# Substitutions in a minibinder against 2-hydroxychromene-2-carboxylate isomerase

Target, 2-hydroxychromene-2-carboxylate isomerase: MGGGMRQLDWYFDFISPFSYLQSELLHTLPADIEIRFKPVLFAGLLNHWDNKGPAEIPPKRLWTFEHCAWLAHKHGVKLTAPAHHPFNPLPLLRLCIALGGTQEVVRRLFRYVWRDGHLPTEAEHWQALLRELRATTEMLDAPHVKQQLRNNGEQAIAAGVFGVPTAVVDGRSFWGLDATDMLIAYLHGDPFFQSEQLKLAQTLPQGVHRNKT

Starting binder: SKSSRSELVDLFEAKLKKLFSSVSGASGASLSISDYWEVQEDMEEIFWKFLEKLMQNSDDDDDDDDDDDATPVSYEEMMRRFRKYMKKLRRLLR

Folding the sequences together gives this model.
């Protein structure tokens, strides 16, 4: 039974409704895939790549939440948005790491936000969640928890991850919920991934820079 | 009030400036990627704390329909200053 397990790094942030939606679909991956859950601060990826998040552009924010609602409907996933977005994801990211970053923890924390519609700033709901998970607020401030979140960010950058969710397997990145079918095809050995068509796409020359000053 | 929100944005920037100065004050300053992420996280925490205060000032008033929508301008100023310091921090990254 051993020998065949492939490791997939799944980078995500609880601020991302697309990460929530993909988290509810991960069961569709082949059974021989071991998922390593990698909570990462999405704002850190945006800052590193000098990019704006979708919520920073008002019409893109509107599209994002309309699109998420459609995709949740299409996949039969319950979606109840939190009271506002964006929100501070650090308590959720740190709690996830503090509790070992397991599939069950990741699922519960995503559902707290995107299925139940709650935020860490809702003191009674948050404290009830901490009791359910047998966690304390001191665990979030532990140095090793904060260091692991930073390490995940460093690893994400080194792997070329620029957004969430992103799956990385065999050195290949599959960015976003929309890449789920491509990821599954890859994992099943679709010959497209050894094709000249893909190779040409990967080597498309960059256009001429007008000015580098 | 409007003055209170403007003072909040200025205090926010002062805290970002102080944090940035603590890692950039020495000549030849550069940051390891680990230190960069740590300072960035600290700036994120400052941002969220001040955003919460900004929202509380907006919520403390009654349904006063006077167009004191300084909150959108104050938020936009906070974001502009936050992005300014994120860019400065990136320049220190080895």
């Amino acid at each position: 039974m051993g020998g065949g397990m492939r490791q997939l790094d799944w980078y995500f942030d609880f601020i991302s409704p697309f990460s929530y939606l993909q988290s509810e679909l991960l069961h569709t991956l082949p059974a021989d895939i071991e998922i390593r859950f990698k909570p990462v601060l999405f704002a850190g990826l945006l800052n590193h790549w000098d990019n704006k998040g979708p919520a920073e552009i008002p019409p893109k924010r509107l599209w994002t939440f309309e699109h998420c609602a459609w995709l949740a409907h299409k996949h039969g996933v319950k979606l109840t948005a939190p009271a506002h977005h964006p929100f501070n994801p650090l308590p959720l990211l740190r709690l996830c790491i503090a509790l070992g970053g397991t599939q069950e923890v990741v699922r519960r924390l995503f559902r707290y936000v995107w299925r139940d519609g709650h935020l860490p700033t809702e003191a009674e709901h948050w404290q009830a969640l901490l009791r359910e998970l047998r966690a304390t607020t001191e665990m979030l401030d532990a140095p090793h928890v904060k260091q692991q979140l930073r390490n995940n960010g460093e690893q994400a950058i080194a792997a070329g991850v620029f957004g969430v969710p992103t799956a990385v397997v065999d050195g290949r990145s599959f960015w976003g919920l929309d890449a789920t079918d491509m990821l599954i095809a890859y994992l099943h050995g679709d010959p497209f991934f050894q094709s000249e068509q893909l190779k040409l796409a990967q080597t498309l020359p960059q256009g001429v820079h007008r000015n580098k000053t | 009030s409007k003055s209170s929100r403007s003072e909040l944005v200025d205090l926010f920037e002062a805290k970002l400036k102080k944090l940035f100065s603590s890692v950039s004050g020495a000549s030849g300053a550069s940051l390891s990627i680990s230190d960069y992420w740590e300072v960035q996280e600290d700036m994120e925490e400052i941002f969220w704390k001040f955003l919460e205060k900004l929202m509380q000032n907006s919520d403390d008033d009654d349904d006063d329909d006077d167009d004191d929508d300084a909150t959108p301008v104050s938020y936009e100023e906070m974001m502009r200053r936050f992005r300014k310091y994120m860019k400065k921090l990136r320049r220190l990254l080895r």

All structures and binding changes are computed predictions of each variant's interface, not measurements.

## Binder helix 2 and target R94 and R150

The first variant is E41->S + E44->R + E45->K, with the starting binder as the reference. Binder E41 forms salt bridges with target R94 and R150, E44 and E45 lie against target L90, and E45 also pairs with R94. With these substitutions, predicted binding gets much worse. No reliable pose emerges, probably because positive charges replace acidic groups facing the target's arginines.

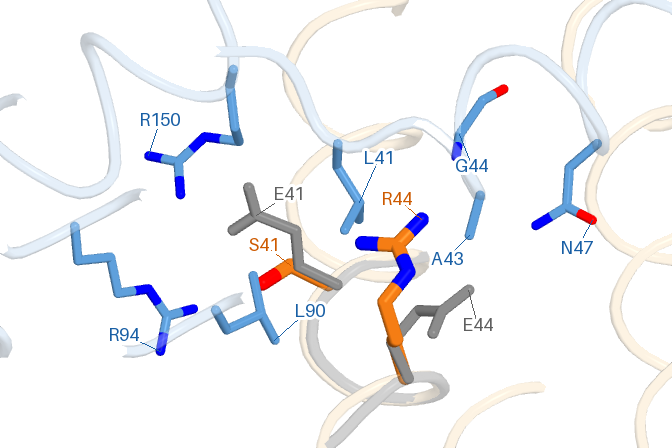
Binder E41->S and E44->R laid onto the reference pose near target L90, R94 and R150, with old side chains gray, new ones orange and target residues blue. These views use one predicted model apiece and draw its polar contacts as dashes; the text counts only contacts that most of the models share.

In I33->R + Q40->N + E45->R, binder I33 rests on target E154, Q40 grazes the region around target N47, and E45 pairs with target R94. This variant is predicted to bind less tightly than the reference. R33 gains a salt bridge to E154 and N40 remains marginal, while R45 has no stable contact, plausibly repelled by R94.

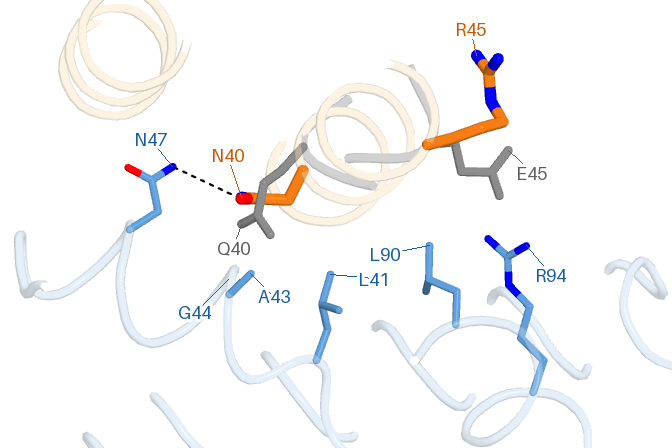
Binder Q40->N and E45->R near target N47, L90 and R94.

E45->Q + M79->Y changes the same glutamate and a methionine touching target E56. The result is a looser binder in the model. Y79 still touches E56, and Q45 keeps target L90 and hydrogen-bonds to target N88. The lost salt bridge to R94 is the likely cost, since an amide mimics glutamate's shape without its charge.

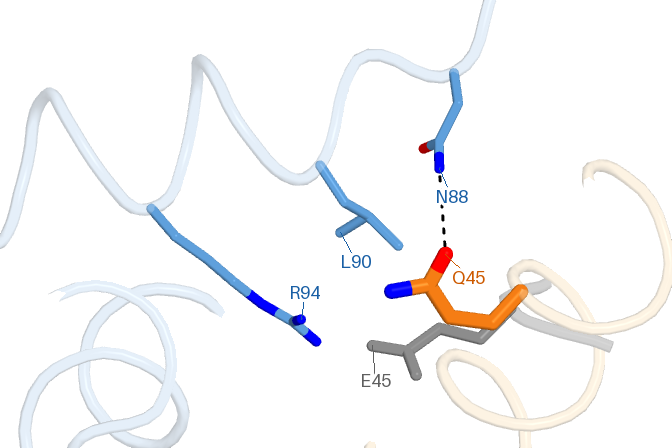
Binder E45->Q beside target N88, L90 and R94.

E41->Y + R83->I + M86->F replaces the binder's partners for target R94 and R150, E56, and N47, respectively. Engineered into the reference, these substitutions roughly preserve predicted binding. I83 loses contact and F86 stays on N47. Y41 settles against target L41, L90, L149 and R150 and hydrogen-bonds to the L149 backbone, which may offset the lost salt bridges.

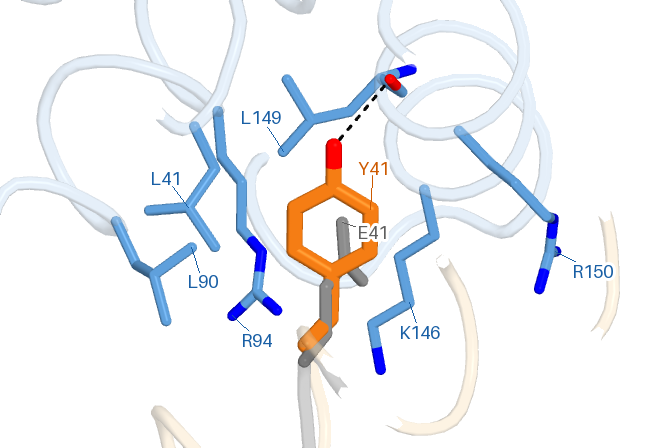
Binder E41->Y among target L41, L90, L149 and R150.

W37->F + E41->W + M86->L alters positions 41 and 86 again, along with the tryptophan lying across target G44, R150, G153 and I157. The outcome is a large predicted loss of binding. The model finds no dependable pose. Phenylalanine may underfill the space over the target's glycines, or W41 may be too bulky, but the effects cannot be separated.

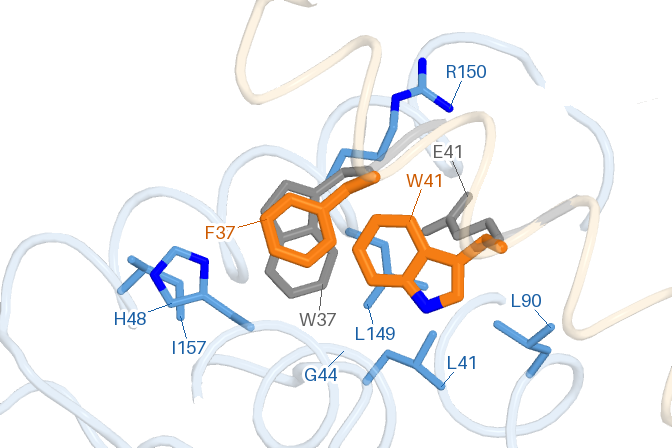
Binder W37->F and E41->W laid onto the reference pose near target G44, R150 and I157.

E45->R + M86->F revisits the binder's contacts with target L90 and R94, and with N47. Once both are in the sequence, expected affinity is far lower. F86 stays on N47, but R45 has no lasting partner and the pose shifts, pulling binder W37 off target G44 and G153. Because F86 was tolerated earlier, the charge reversal is the stronger suspect.

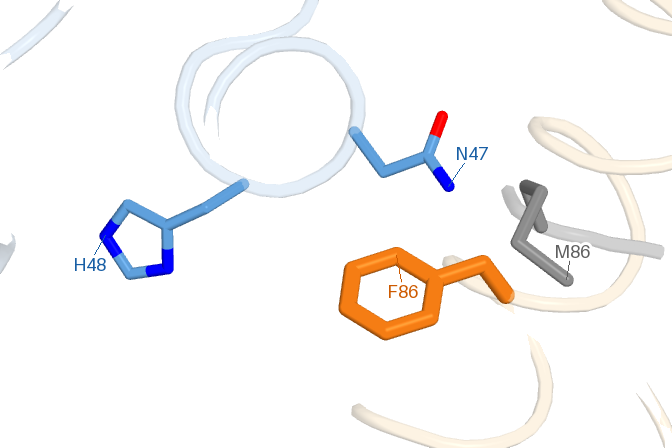
Binder M86->F beside target N47 and H48.

In E38->K + E41->D + L93->I, both binder glutamates contact target R150, E41 also reaches R94, and L93 brushes target H48. Here, modelled binding gets much worse. K38 only skims R150, I93 loses contact, and D41 keeps R150 but not R94. Binder W37 again leaves the target's glycines. Aspartate may be too short to span both arginines, and lysine may be repelled.

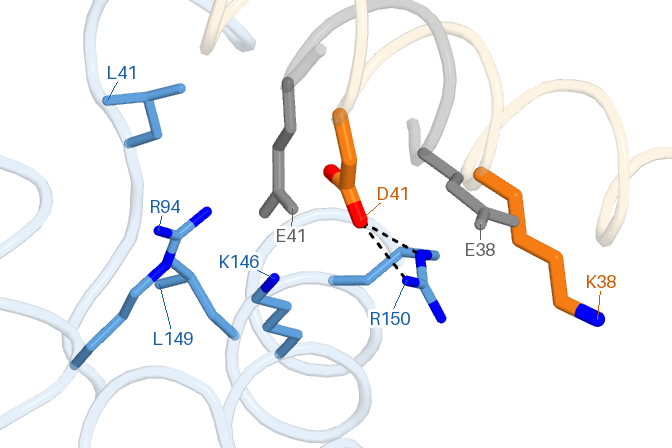
Binder E41->D and E38->K near target R94 and R150.

## The flanks and center of the binding face

In D10->A + I33->M + M55->R, only binder I33 has a steady contact beforehand, with target E154. This variant is predicted to bind more tightly and becomes the reference. M33 stays on E154, A10 makes no stable contact, and R55 reaches target H84. The long arginine may usefully extend the interface, although no substitution is isolated.

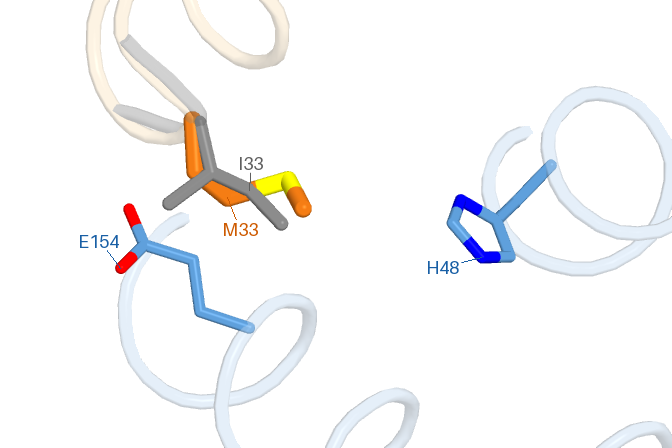
Binder I33->M near target H48 and E154.

Q40->S + M86->Y + R90->N changes binder residues that all contact target N47, with R90 also touching H48 and pairing with D50. The resulting binder is computed to be about as tight as the reference. S40 loses its hydrogen bond and N90 the salt bridge, while Y86 adds target A43. Binder E41 also lets go of target R150. Gains and losses may balance.

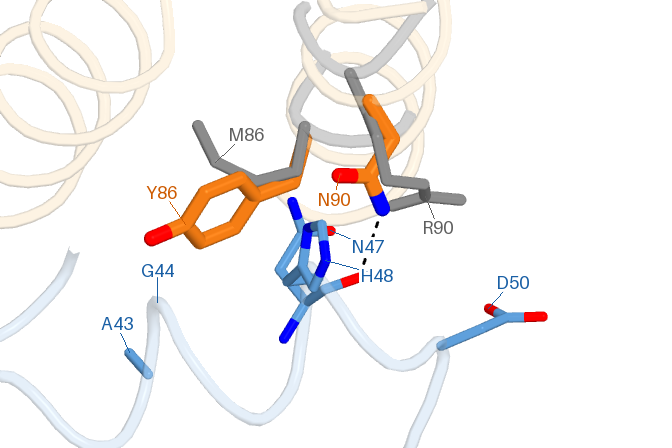
Binder R90->N and M86->Y near target A43, N47, H48 and D50.

Y36->N + E41->D replaces a tyrosine lightly touching target N47 and H48 and shortens the glutamate between target R94 and R150. Introduced into the reference, the pair greatly loosens predicted binding. N36 has no persistent contact, and D41 again holds only R150. Both aspartate variants fare badly, suggesting that charge without reach is insufficient, though losing the ring may contribute.

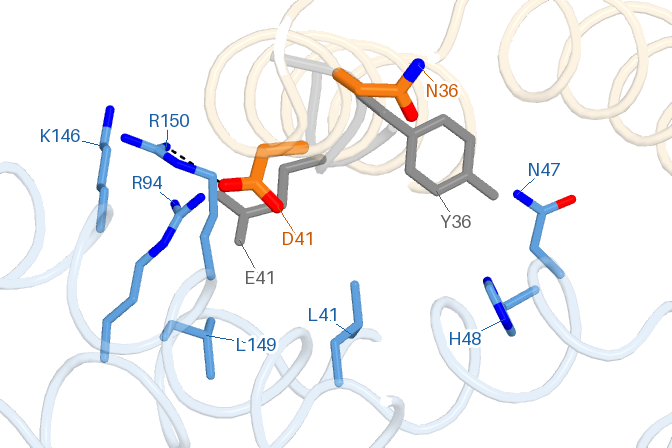
Binder E41->D and Y36->N near target N47, H48, R94 and R150.

In W48->F + M78->V, binder W48 covers target P86, F87, N88 and P89, while M78 has no regular target contact. The outcome is a predicted gain in binding, and this variant becomes the reference. F48 keeps all but P89, and V78 stays off the target. Binder M33 adds target I157, and Y36 hydrogen-bonds to the backbone of target G44 and H48. The smaller ring may let the helix seat better, but those Y36 bonds also appear in variants that bring no gain.

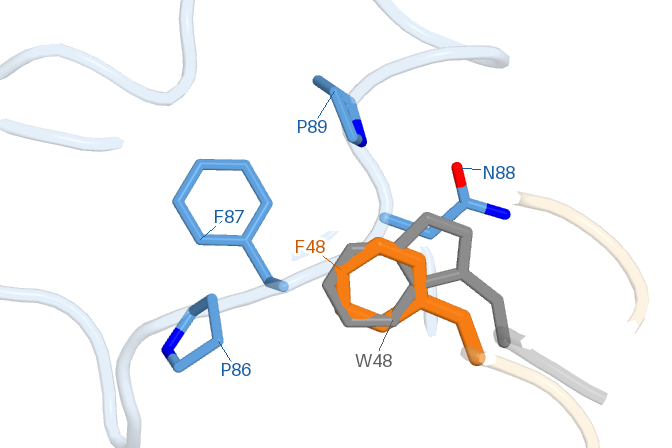
Binder W48->F against target P86, F87, N88 and P89.

## The binder's outer helices and the region around target N47

E13->A + K17->R changes binder helix 1 residues that do not engage the target. Once they are in place, expected affinity is essentially unchanged. Neither new side chain engages it either, which probably explains the result.

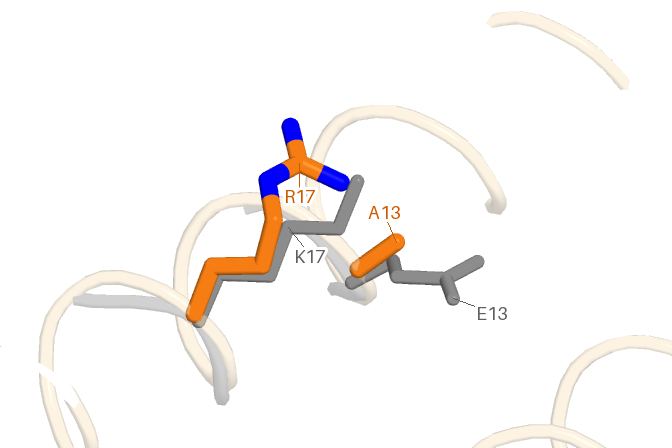
Binder E13->A and K17->R, with no target residue close enough to draw.

In R83->D + L93->N, binder R83 pairs with target E56 but sits near the like-charged target K52, and L93 grazes target H48. Predicted binding stays about where it was. N93 remains marginal, and D83 lies near the like-charged E56. With opposite target charges side by side, arginine may offer little net benefit.

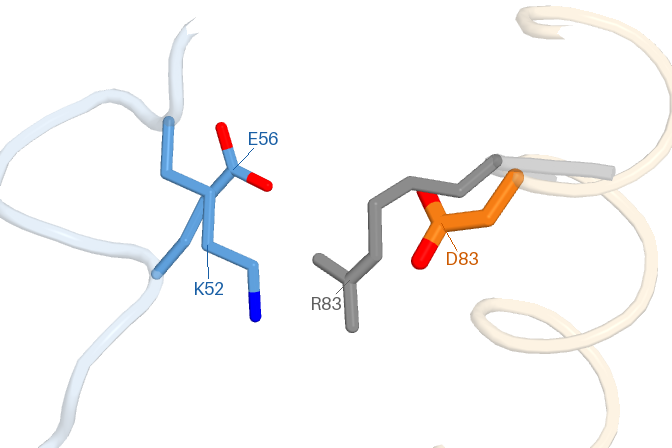
Binder R83->D near target K52 and E56.

In Q40->H + E41->Q, binder Q40 touches target G44 and hydrogen-bonds to N47, while E41 bridges target R94 and R150. This variant is modelled as binding less tightly than the reference. H40 keeps contact with G44 and N47 and bonds to the target A43 backbone. Q41 touches target L90 and L149 but forms no salt bridge. That loss probably matters, as glutamine lacks the broad ring that seemed to compensate in Y41.

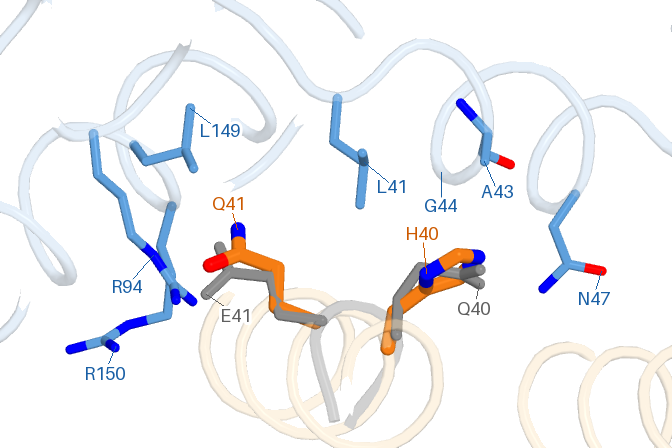
Binder E41->Q and Q40->H near target A43, N47, R94 and R150.

Q40->T + R83->D removes the hydrogen bond to target N47 and the salt bridge to target E56. The product is predicted to be about as tight a binder as the reference. T40 only brushes target L41 and G44, and D83 again neighbors E56. Both original interactions appear dispensable.

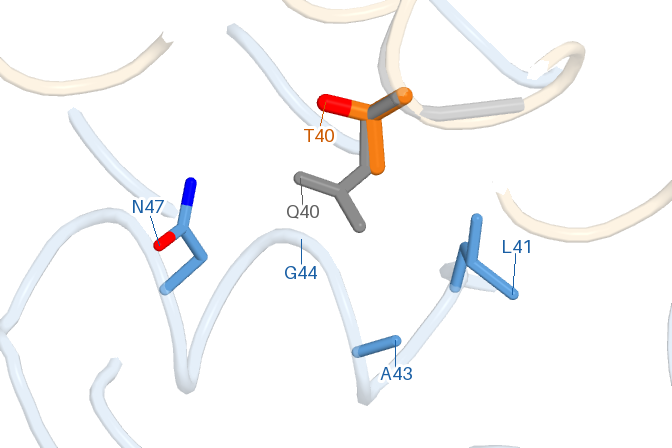
Binder Q40->T near target L41, G44 and N47.

In Y36->F + M86->E, binder Y36 hydrogen-bonds to target G44, N47 and H48, and M86 lies against N47. Built into the reference, the pair preserves predicted binding. F36 loses the hydrogen bonds but rests on N47 and H48, and E86 keeps methionine's contacts. The ring at position 36 thus seems more important than its hydroxyl.

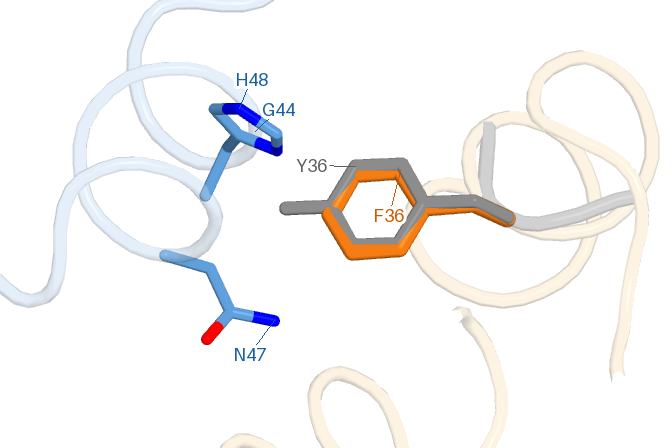
Binder Y36->F beside target G44, N47 and H48.

R5->E + K17->R + A70->I changes binder helix 1 and loop residues with no stable target contact. The outcome is no real change in predicted binding. The replacements likewise stay off the target, so they probably have little influence on the interface.

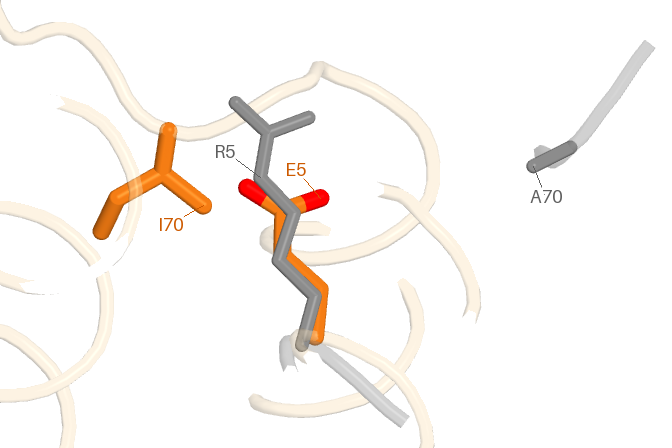
Binder R5->E and A70->I, with no target residue close enough to draw.

## The interface as a whole

The best design carries D10->A + I33->M + W48->F + M55->R + M78->V. It has a confidently modelled interface and is predicted to bind far better than the starting binder.

Final binder: SKSSRSELVALFEAKLKKLFSSVSGASGASLSMSDYWEVQEDMEEIFFKFLEKLRQNSDDDDDDDDDDDATPVSYEEVMRRFRKYMKKLRRLLR

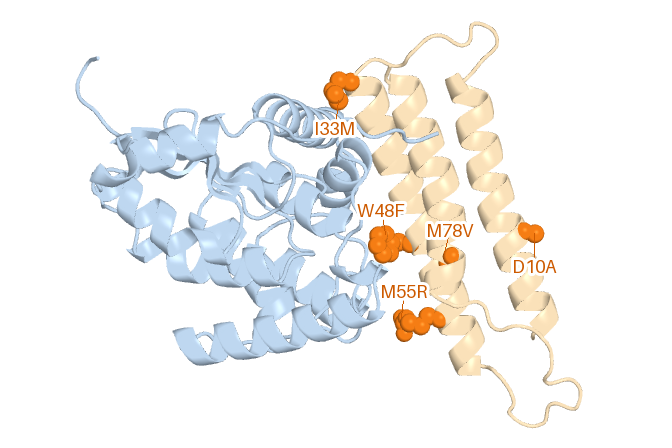
The final complex, with the target pale blue, the binder pale orange and side chains that differ from the start as orange spheres.

The predictions favor an acidic center on binder helix 2. Every variant replacing E45, the partner of target R94, fares worse. Position 41 suits glutamate, which reaches both target R94 and R150, although tyrosine is tolerated in one combination.

Around this center, the predictions favor aromatic side chains: W37 over target G44, G153 and I157, a ring at 36 against target N47 and H48, and F48 on the target P86–N88 loop. M33 near target E154 and I157 and R55 on target H84 accompany a predicted gain, though, like F48, neither is tested alone. Binder positions 40, 83, 86 and 90 contact the target but accept varied side chains.

The changes to avoid, according to these predictions, are a positive or neutral residue at 45, a short side chain at 41, and probably shrinking W37 or removing the ring at 36.